Designing a minibinder against an FprA family flavoprotein

The target is an FprA family A-type flavoprotein from an Archaeoglobi archaeon.

Target sequence: MRVLIAYDSVSGNTEKIAEILQESLRNLGMEVILRRAKEVTAEEIEESDALLIGTPTHNRSPTLQIRGLLKRMEGLKLSGKPGASFGSFGWSGEAPWLVRNAMKALKMNVMEESLRIKREPSEEDIEECRKFAEKFVEFVKN

Starting binder: MTKEEIKAEMEKIENNTYDIYYAVDGLQDFAEFDLGNQKAADEFEAIKESLVEILKTLDKLDKALN

Computed backbone of the complex, before any changes:
């Protein structure tokens, strides 16, 4: 099974989460492709078996790059594709929930739990990331 | 100033820093890909790096207030 992790990151905190998820999913036996949202292609999205989208929260919203990715996804055949969202935040942290809702609007099969980590991941947060990866694998496998 | 008031001002700084970052990112793309001006693109990259340092400083300050 191939999981595509598409993310945007400015300060590096969301990138750290994405890297922890990549390692955790690989340890669970998944093939993982890690891509910046700016660089991910429609082919990579459609060919993946599951999609994780990562974004920090900027002005209570996903970043410009993630909003652009979601717009590009509107033209793709994603109905039923498993997905989930994650991200780092400083204050409010709403962006992963908004991404989850956008993926649902695209008729994807979206895990309700989003992973939200305040600022740089601590050792405790790394374990939370690993648990999230386990939940996502179970969700993808049904 | 209360702790809560200081954090509110820090959030404003963070949001402004993100706004500047993405404006510069757009200018960098225009300089590099539309104008073919790599020297200007490199200067914009240095500005983006400075903006990231502001964000890292805000992270440290937020931790220090807790």

All structures and binding changes here are computed predictions, and none is confirmed by measurement.

Would swapping the binder's aspartate 29 to lysine and leucine 55 to asparagine improve the starting design?

Prediction: Probably not; it looks worse. Asp29, in the binder's first helix, forms a salt bridge with target Lys38, while Leu55, in the second, rests against target Val10 and Ser11. Neither replacement holds a steady contact. Charge reversal and lost nonpolar packing could each contribute, and the starting design remains the current lead.

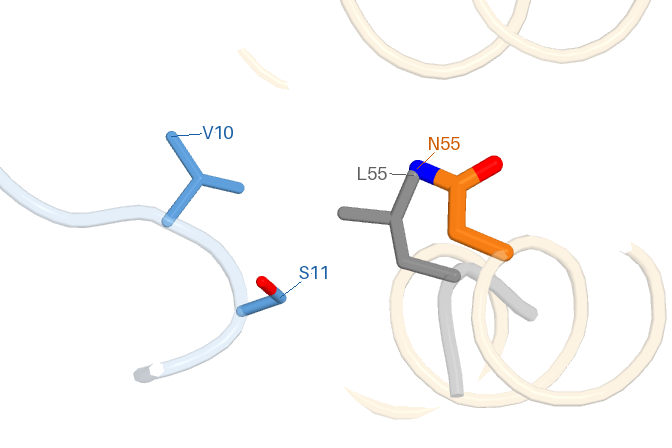
Leucine 55 to asparagine beside target Val10 and Ser11, with the old side chain gray, the new one orange and target residues blue. The close-ups each come from a single predicted structure, whose polar contacts are dashed; the text counts only contacts that most of the models share.

What does leucine 55 to tyrosine do to target engagement?

Prediction: Engagement probably weakens. Tyrosine reaches target Ser11 but loses Val10, and binder Asp59 gives up its hydrogen bond to target Asn13. Leucine's branched shape may fit here better than a long ring.

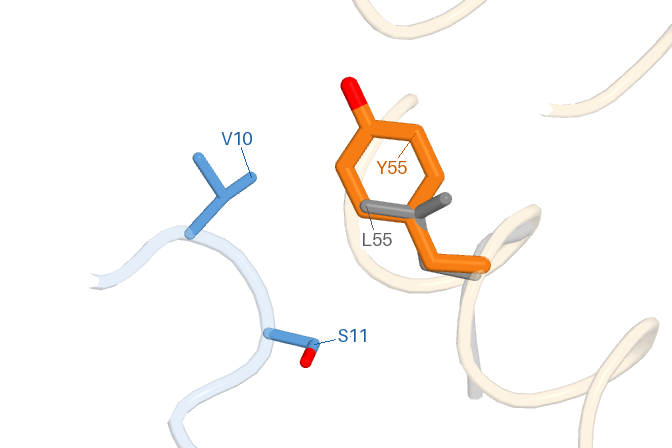
Leucine 55 to tyrosine, with target Val10 and Ser11.

Statement: swapping the binder's aspartate 25 to proline would impair recognition of the target. True?

Prediction: True, recognition would be impaired. Asp25 pairs with target Lys38, whereas the mutant has no reliably modelled binding position. Proline removes the charge and, lacking a backbone amide hydrogen, may distort the first helix.

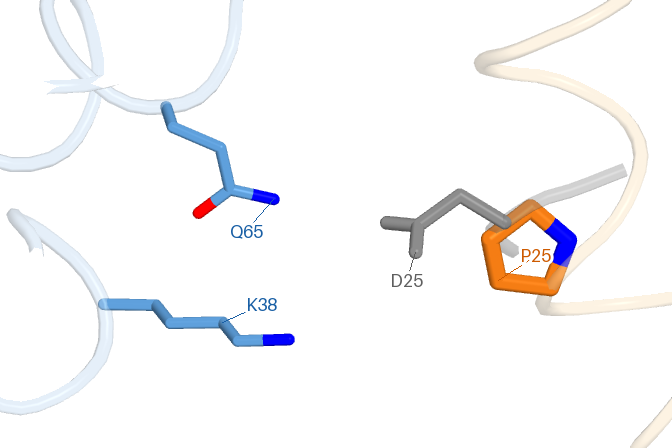
Aspartate 25 to proline, with target Lys38 and Gln65.

How should the asparagine 15 to leucine mutant rank against the current lead in binding?

Prediction: Below it. Asn15, in the first helix, makes a backbone hydrogen bond with target His58 and another hydrogen bond with target Asn59. Leucine only leans on Asn59, and binder Asp19 also loses its bond to His58. This loop seems to need a polar partner.

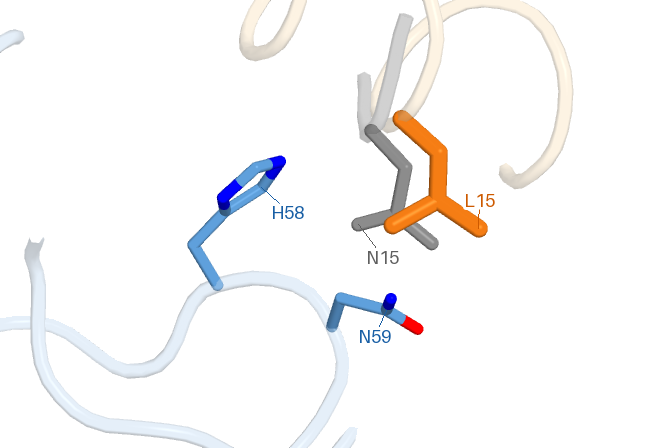
Asparagine 15 to leucine, with target His58 and Asn59.

Is binding gained or reduced with aspartate 25 to asparagine?

Prediction: Reduced. The neutral amide loses the salt bridge to target Lys38 and merely grazes target Gln65. Since the two side chains are similar in size, the missing charge is the likely cause.

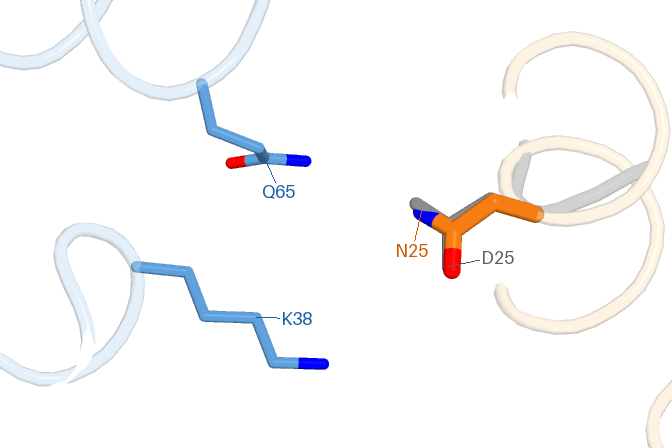
Aspartate 25 to asparagine, with target Lys38 and Gln65.

Would aspartate 25 to glutamate make the binder better?

Prediction: Probably, yes. Glu25 hydrogen-bonds to target Gln65 in place of the Lys38 salt bridge, though binder Asp59 loses its bond to target Asn13. The extra methylene plausibly adds reach while keeping a negative charge near Lys38. This mutant becomes the current lead.

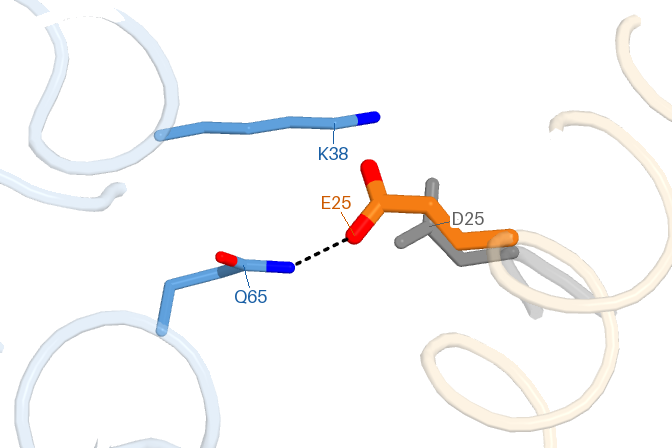
Aspartate 25 to glutamate, with target Lys38 and Gln65.

What does swapping the binder's aspartate 59 to arginine do to target engagement?

Prediction: Engagement is probably far weaker. Asp59, in the second helix, lies against target Arg119 and forms a salt bridge with it. The mutant cannot be placed on the target with confidence, perhaps because two positive charges would now meet.

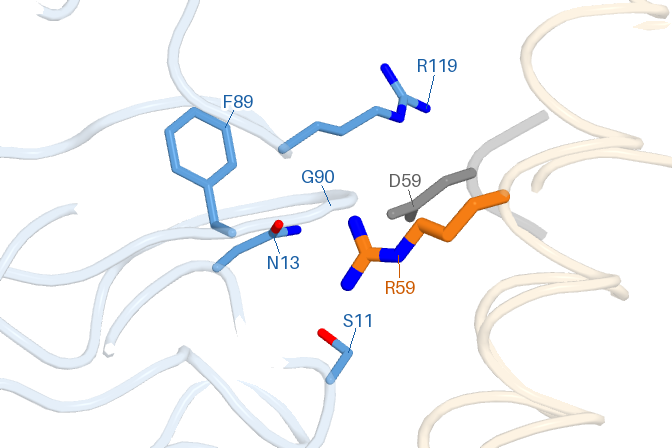
Aspartate 59 to arginine, with target Ser11, Asn13 and Arg119.

Statement: aspartate 59 to threonine would impair recognition. True?

Prediction: True, and severely. Threonine still touches target Arg119, but with a hydrogen bond instead of a salt bridge. Binder Asn15 also loses its hold on target His58, although binder Tyr18 gains a bond there. Both swaps at position 59 suggest that the negative charge matters.

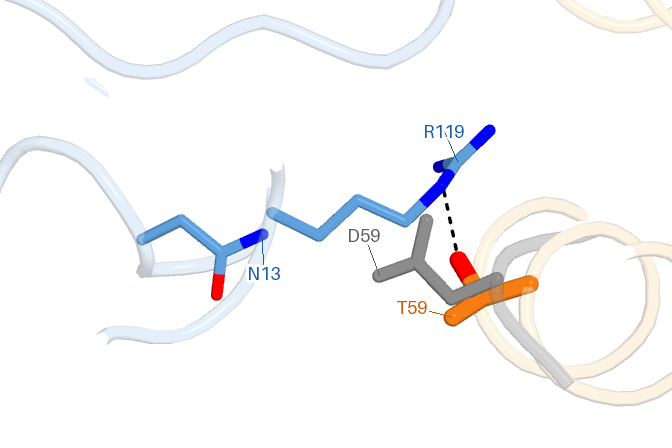
Aspartate 59 to threonine, with target Asn13 and Arg119.

Where should a mutant with glutamate 14 to leucine and tyrosine 21 to tryptophan rank against the current lead?

Prediction: Far below it. Both first-helix positions keep their packing, Leu14 on target Trp91 and Trp21 on target Val10. However, the salt bridge from position 14 to target Arg119 disappears, binder Val52 and Leu55 leave Val10, and binder Glu25 releases target Gln65. The larger ring may crowd its neighbours, but neither swap can be blamed alone.

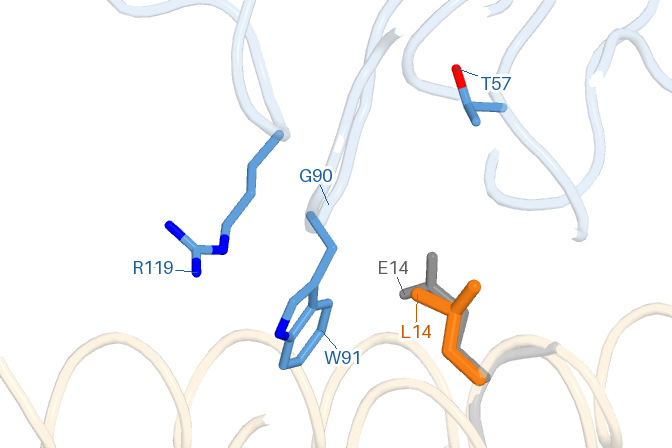
Glutamate 14 to leucine, with target Trp91 and Arg119.

Is binding gained or reduced with the binder's valine 52 to alanine?

Prediction: Gained. Like valine, alanine at this second-helix position touches target Val10. Binder Lys56 now meets target Ser11, and binder Asp59 recovers its hydrogen bond to target Asn13. A smaller side chain may let the helix settle closer. Ala52 joins Glu25 in the current lead.

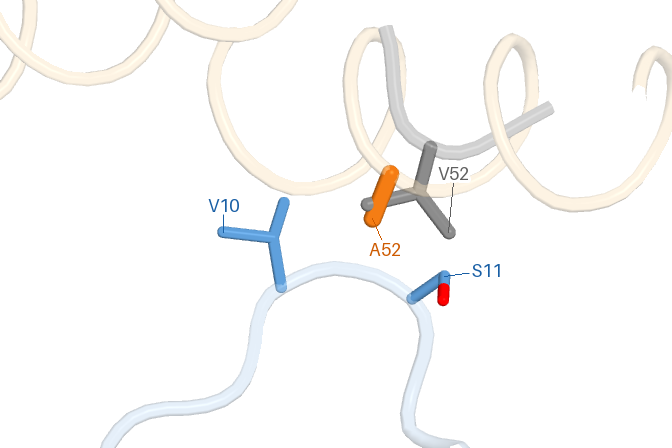
Valine 52 to alanine, with target Val10 and Ser11.

Would tyrosine 18 to arginine make the binder better?

Prediction: Probably not; it looks about the same. Tyr18, in the first helix, contacts target Val10, Pro56 and His58. Arginine keeps the last two, and binder Tyr22 gains packing against target Asp8. Arginine's long chain and flat tip may partly stand in for the ring. The current lead keeps tyrosine.

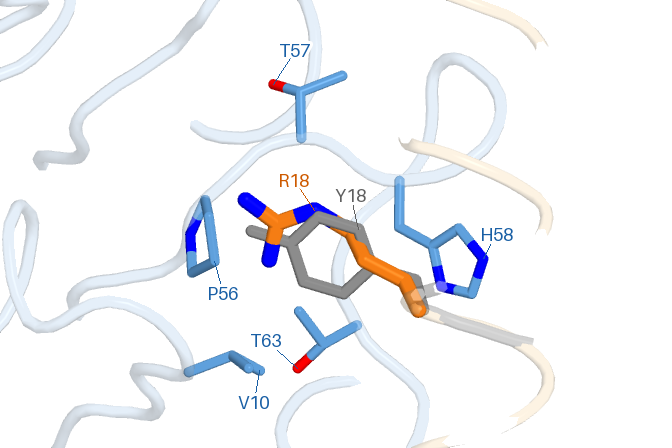
Tyrosine 18 to arginine, with target Val10, Pro56 and His58.

What does glutamate 14 to arginine do to target engagement?

Prediction: Engagement probably falls sharply. The salt bridge to target Arg119 gives way to no lasting contact. Binder Asp59 also loses its bridge to Arg119, and binder Met10 comes off target Trp91. A positive charge beside Arg119 may unsettle this whole patch.

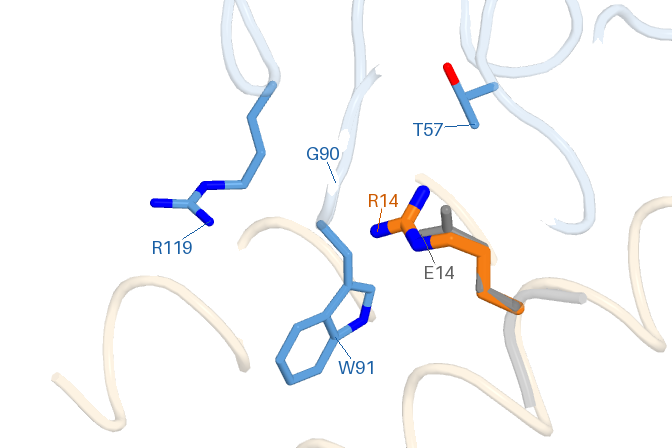
Glutamate 14 to arginine, with target Trp91 and Arg119.

Statement: glutamate 14 to lysine together with tyrosine 21 to lysine would impair recognition. True?

Prediction: True, and by a wide margin. The original side chains engage target Arg119 and Val10, respectively, but the mutant finds no dependable binding position. Repulsion at position 14 would fit the arginine result, though losing the ring at position 21 may also count.

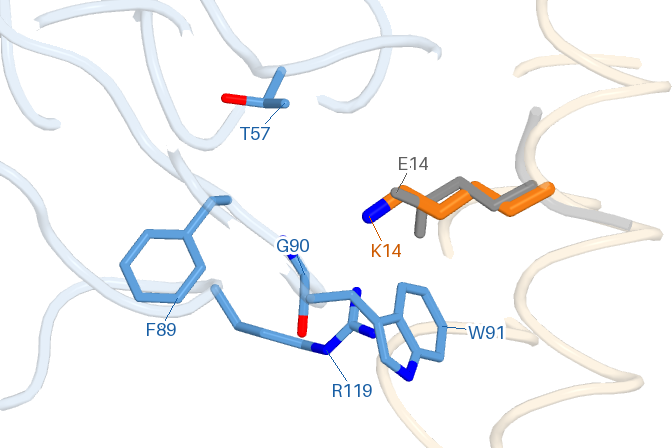
Glutamate 14 to lysine, with the mutant laid onto the earlier design's pose beside target Trp91 and Arg119.

How should a mutant with tyrosine 18 to leucine and aspartate 62 to glutamine rank against the current lead?

Prediction: Far below it. Leu18 keeps target Val10 and His58 but misses Pro56. In the second helix, Gln62 trades a salt bridge with target Arg119 for a hydrogen bond and adds contact with target Trp91. Lost charge is a plausible cause, but the two swaps are not tested separately.

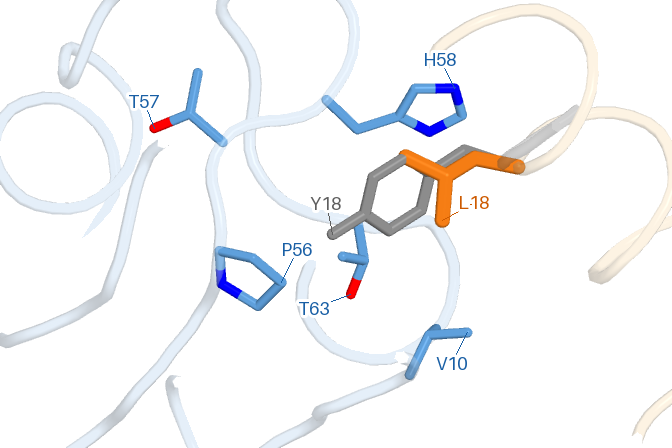
Tyrosine 18 to leucine, with target Val10, Pro56 and His58.

Is binding gained or reduced with the binder's lysine 7 to serine and aspartate 34 to serine?

Prediction: Gained. Lys7, early in the first helix, only brushes target Trp91, whereas Ser7 hydrogen-bonds to it, including through backbone. Position 34 has no steady target contact before or after. The new bonds may explain the gain, which comes despite binder Glu14 losing its bridge to target Arg119, but neither swap is isolated. Both enter the current lead.

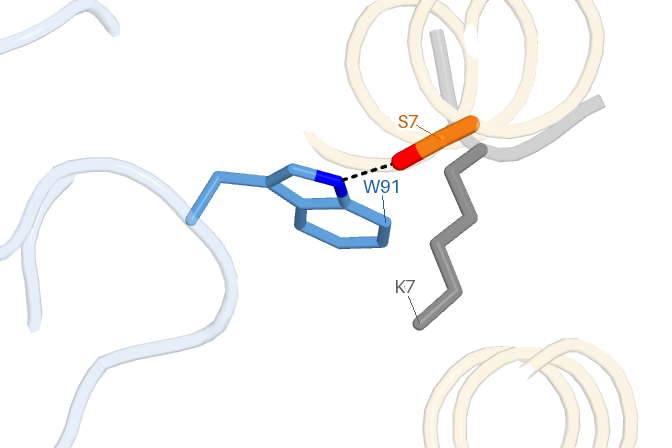
Lysine 7 to serine, with target Trp91.

Would glutamate 25 to tyrosine make the binder better?

Prediction: Probably not; it looks much worse. In the current lead, Glu25 both forms a salt bridge with target Lys38 and hydrogen-bonds to target Gln65. Tyrosine lies against the two without either bond, and binder Asp29 loses its own bridge to Lys38. Packing apparently cannot replace an acid here.

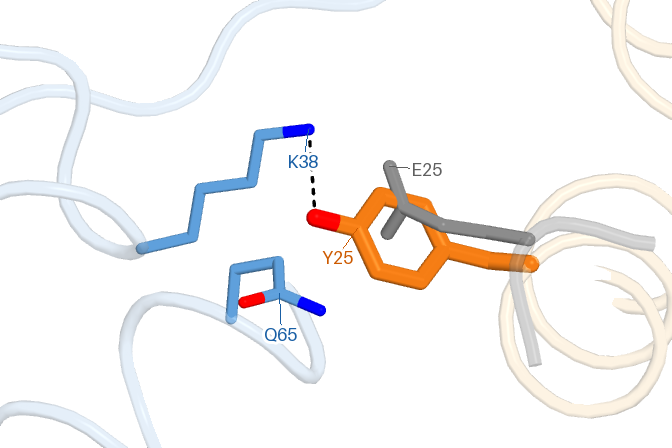
Glutamate 25 to tyrosine, with target Lys38 and Gln65.

The best design overall carries Ser7, Glu25, Ser34 and Ala52. It has a confidently modelled interface and is predicted to bind far better than the starting design.

Final binder: MTKEEISAEMEKIENNTYDIYYAVEGLQDFAEFSLGNQKAADEFEAIKESLAEILKTLDKLDKALN

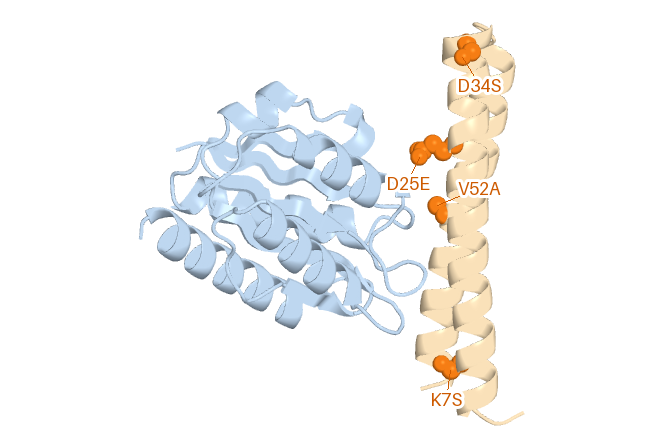
The final complex, with the target pale blue, the binder pale orange and side chains that differ from the start as orange spheres.

The predictions favor a binder with acids facing the target's two basic sites: Glu25 and Asp29 at Lys38, and Asp59 and probably Asp62 at Arg119. Around target Val10, they favor the binder's Tyr18, Tyr21, Tyr22 and Leu55, with a small alanine at 52, although arginine is tolerated at 18. Target His58 and Asn59 suit polar partners, binder Asn15 and Asp19. Target Trp91 is met by binder Met10, Glu11 and Glu14, and a small hydrogen-bonding serine at 7 appears helpful.

The predictions argue against positive charges at binder positions 14 and 59, neutral replacements at 25 and 59, leucine at 15, tyrosine at 55 and proline within the first helix.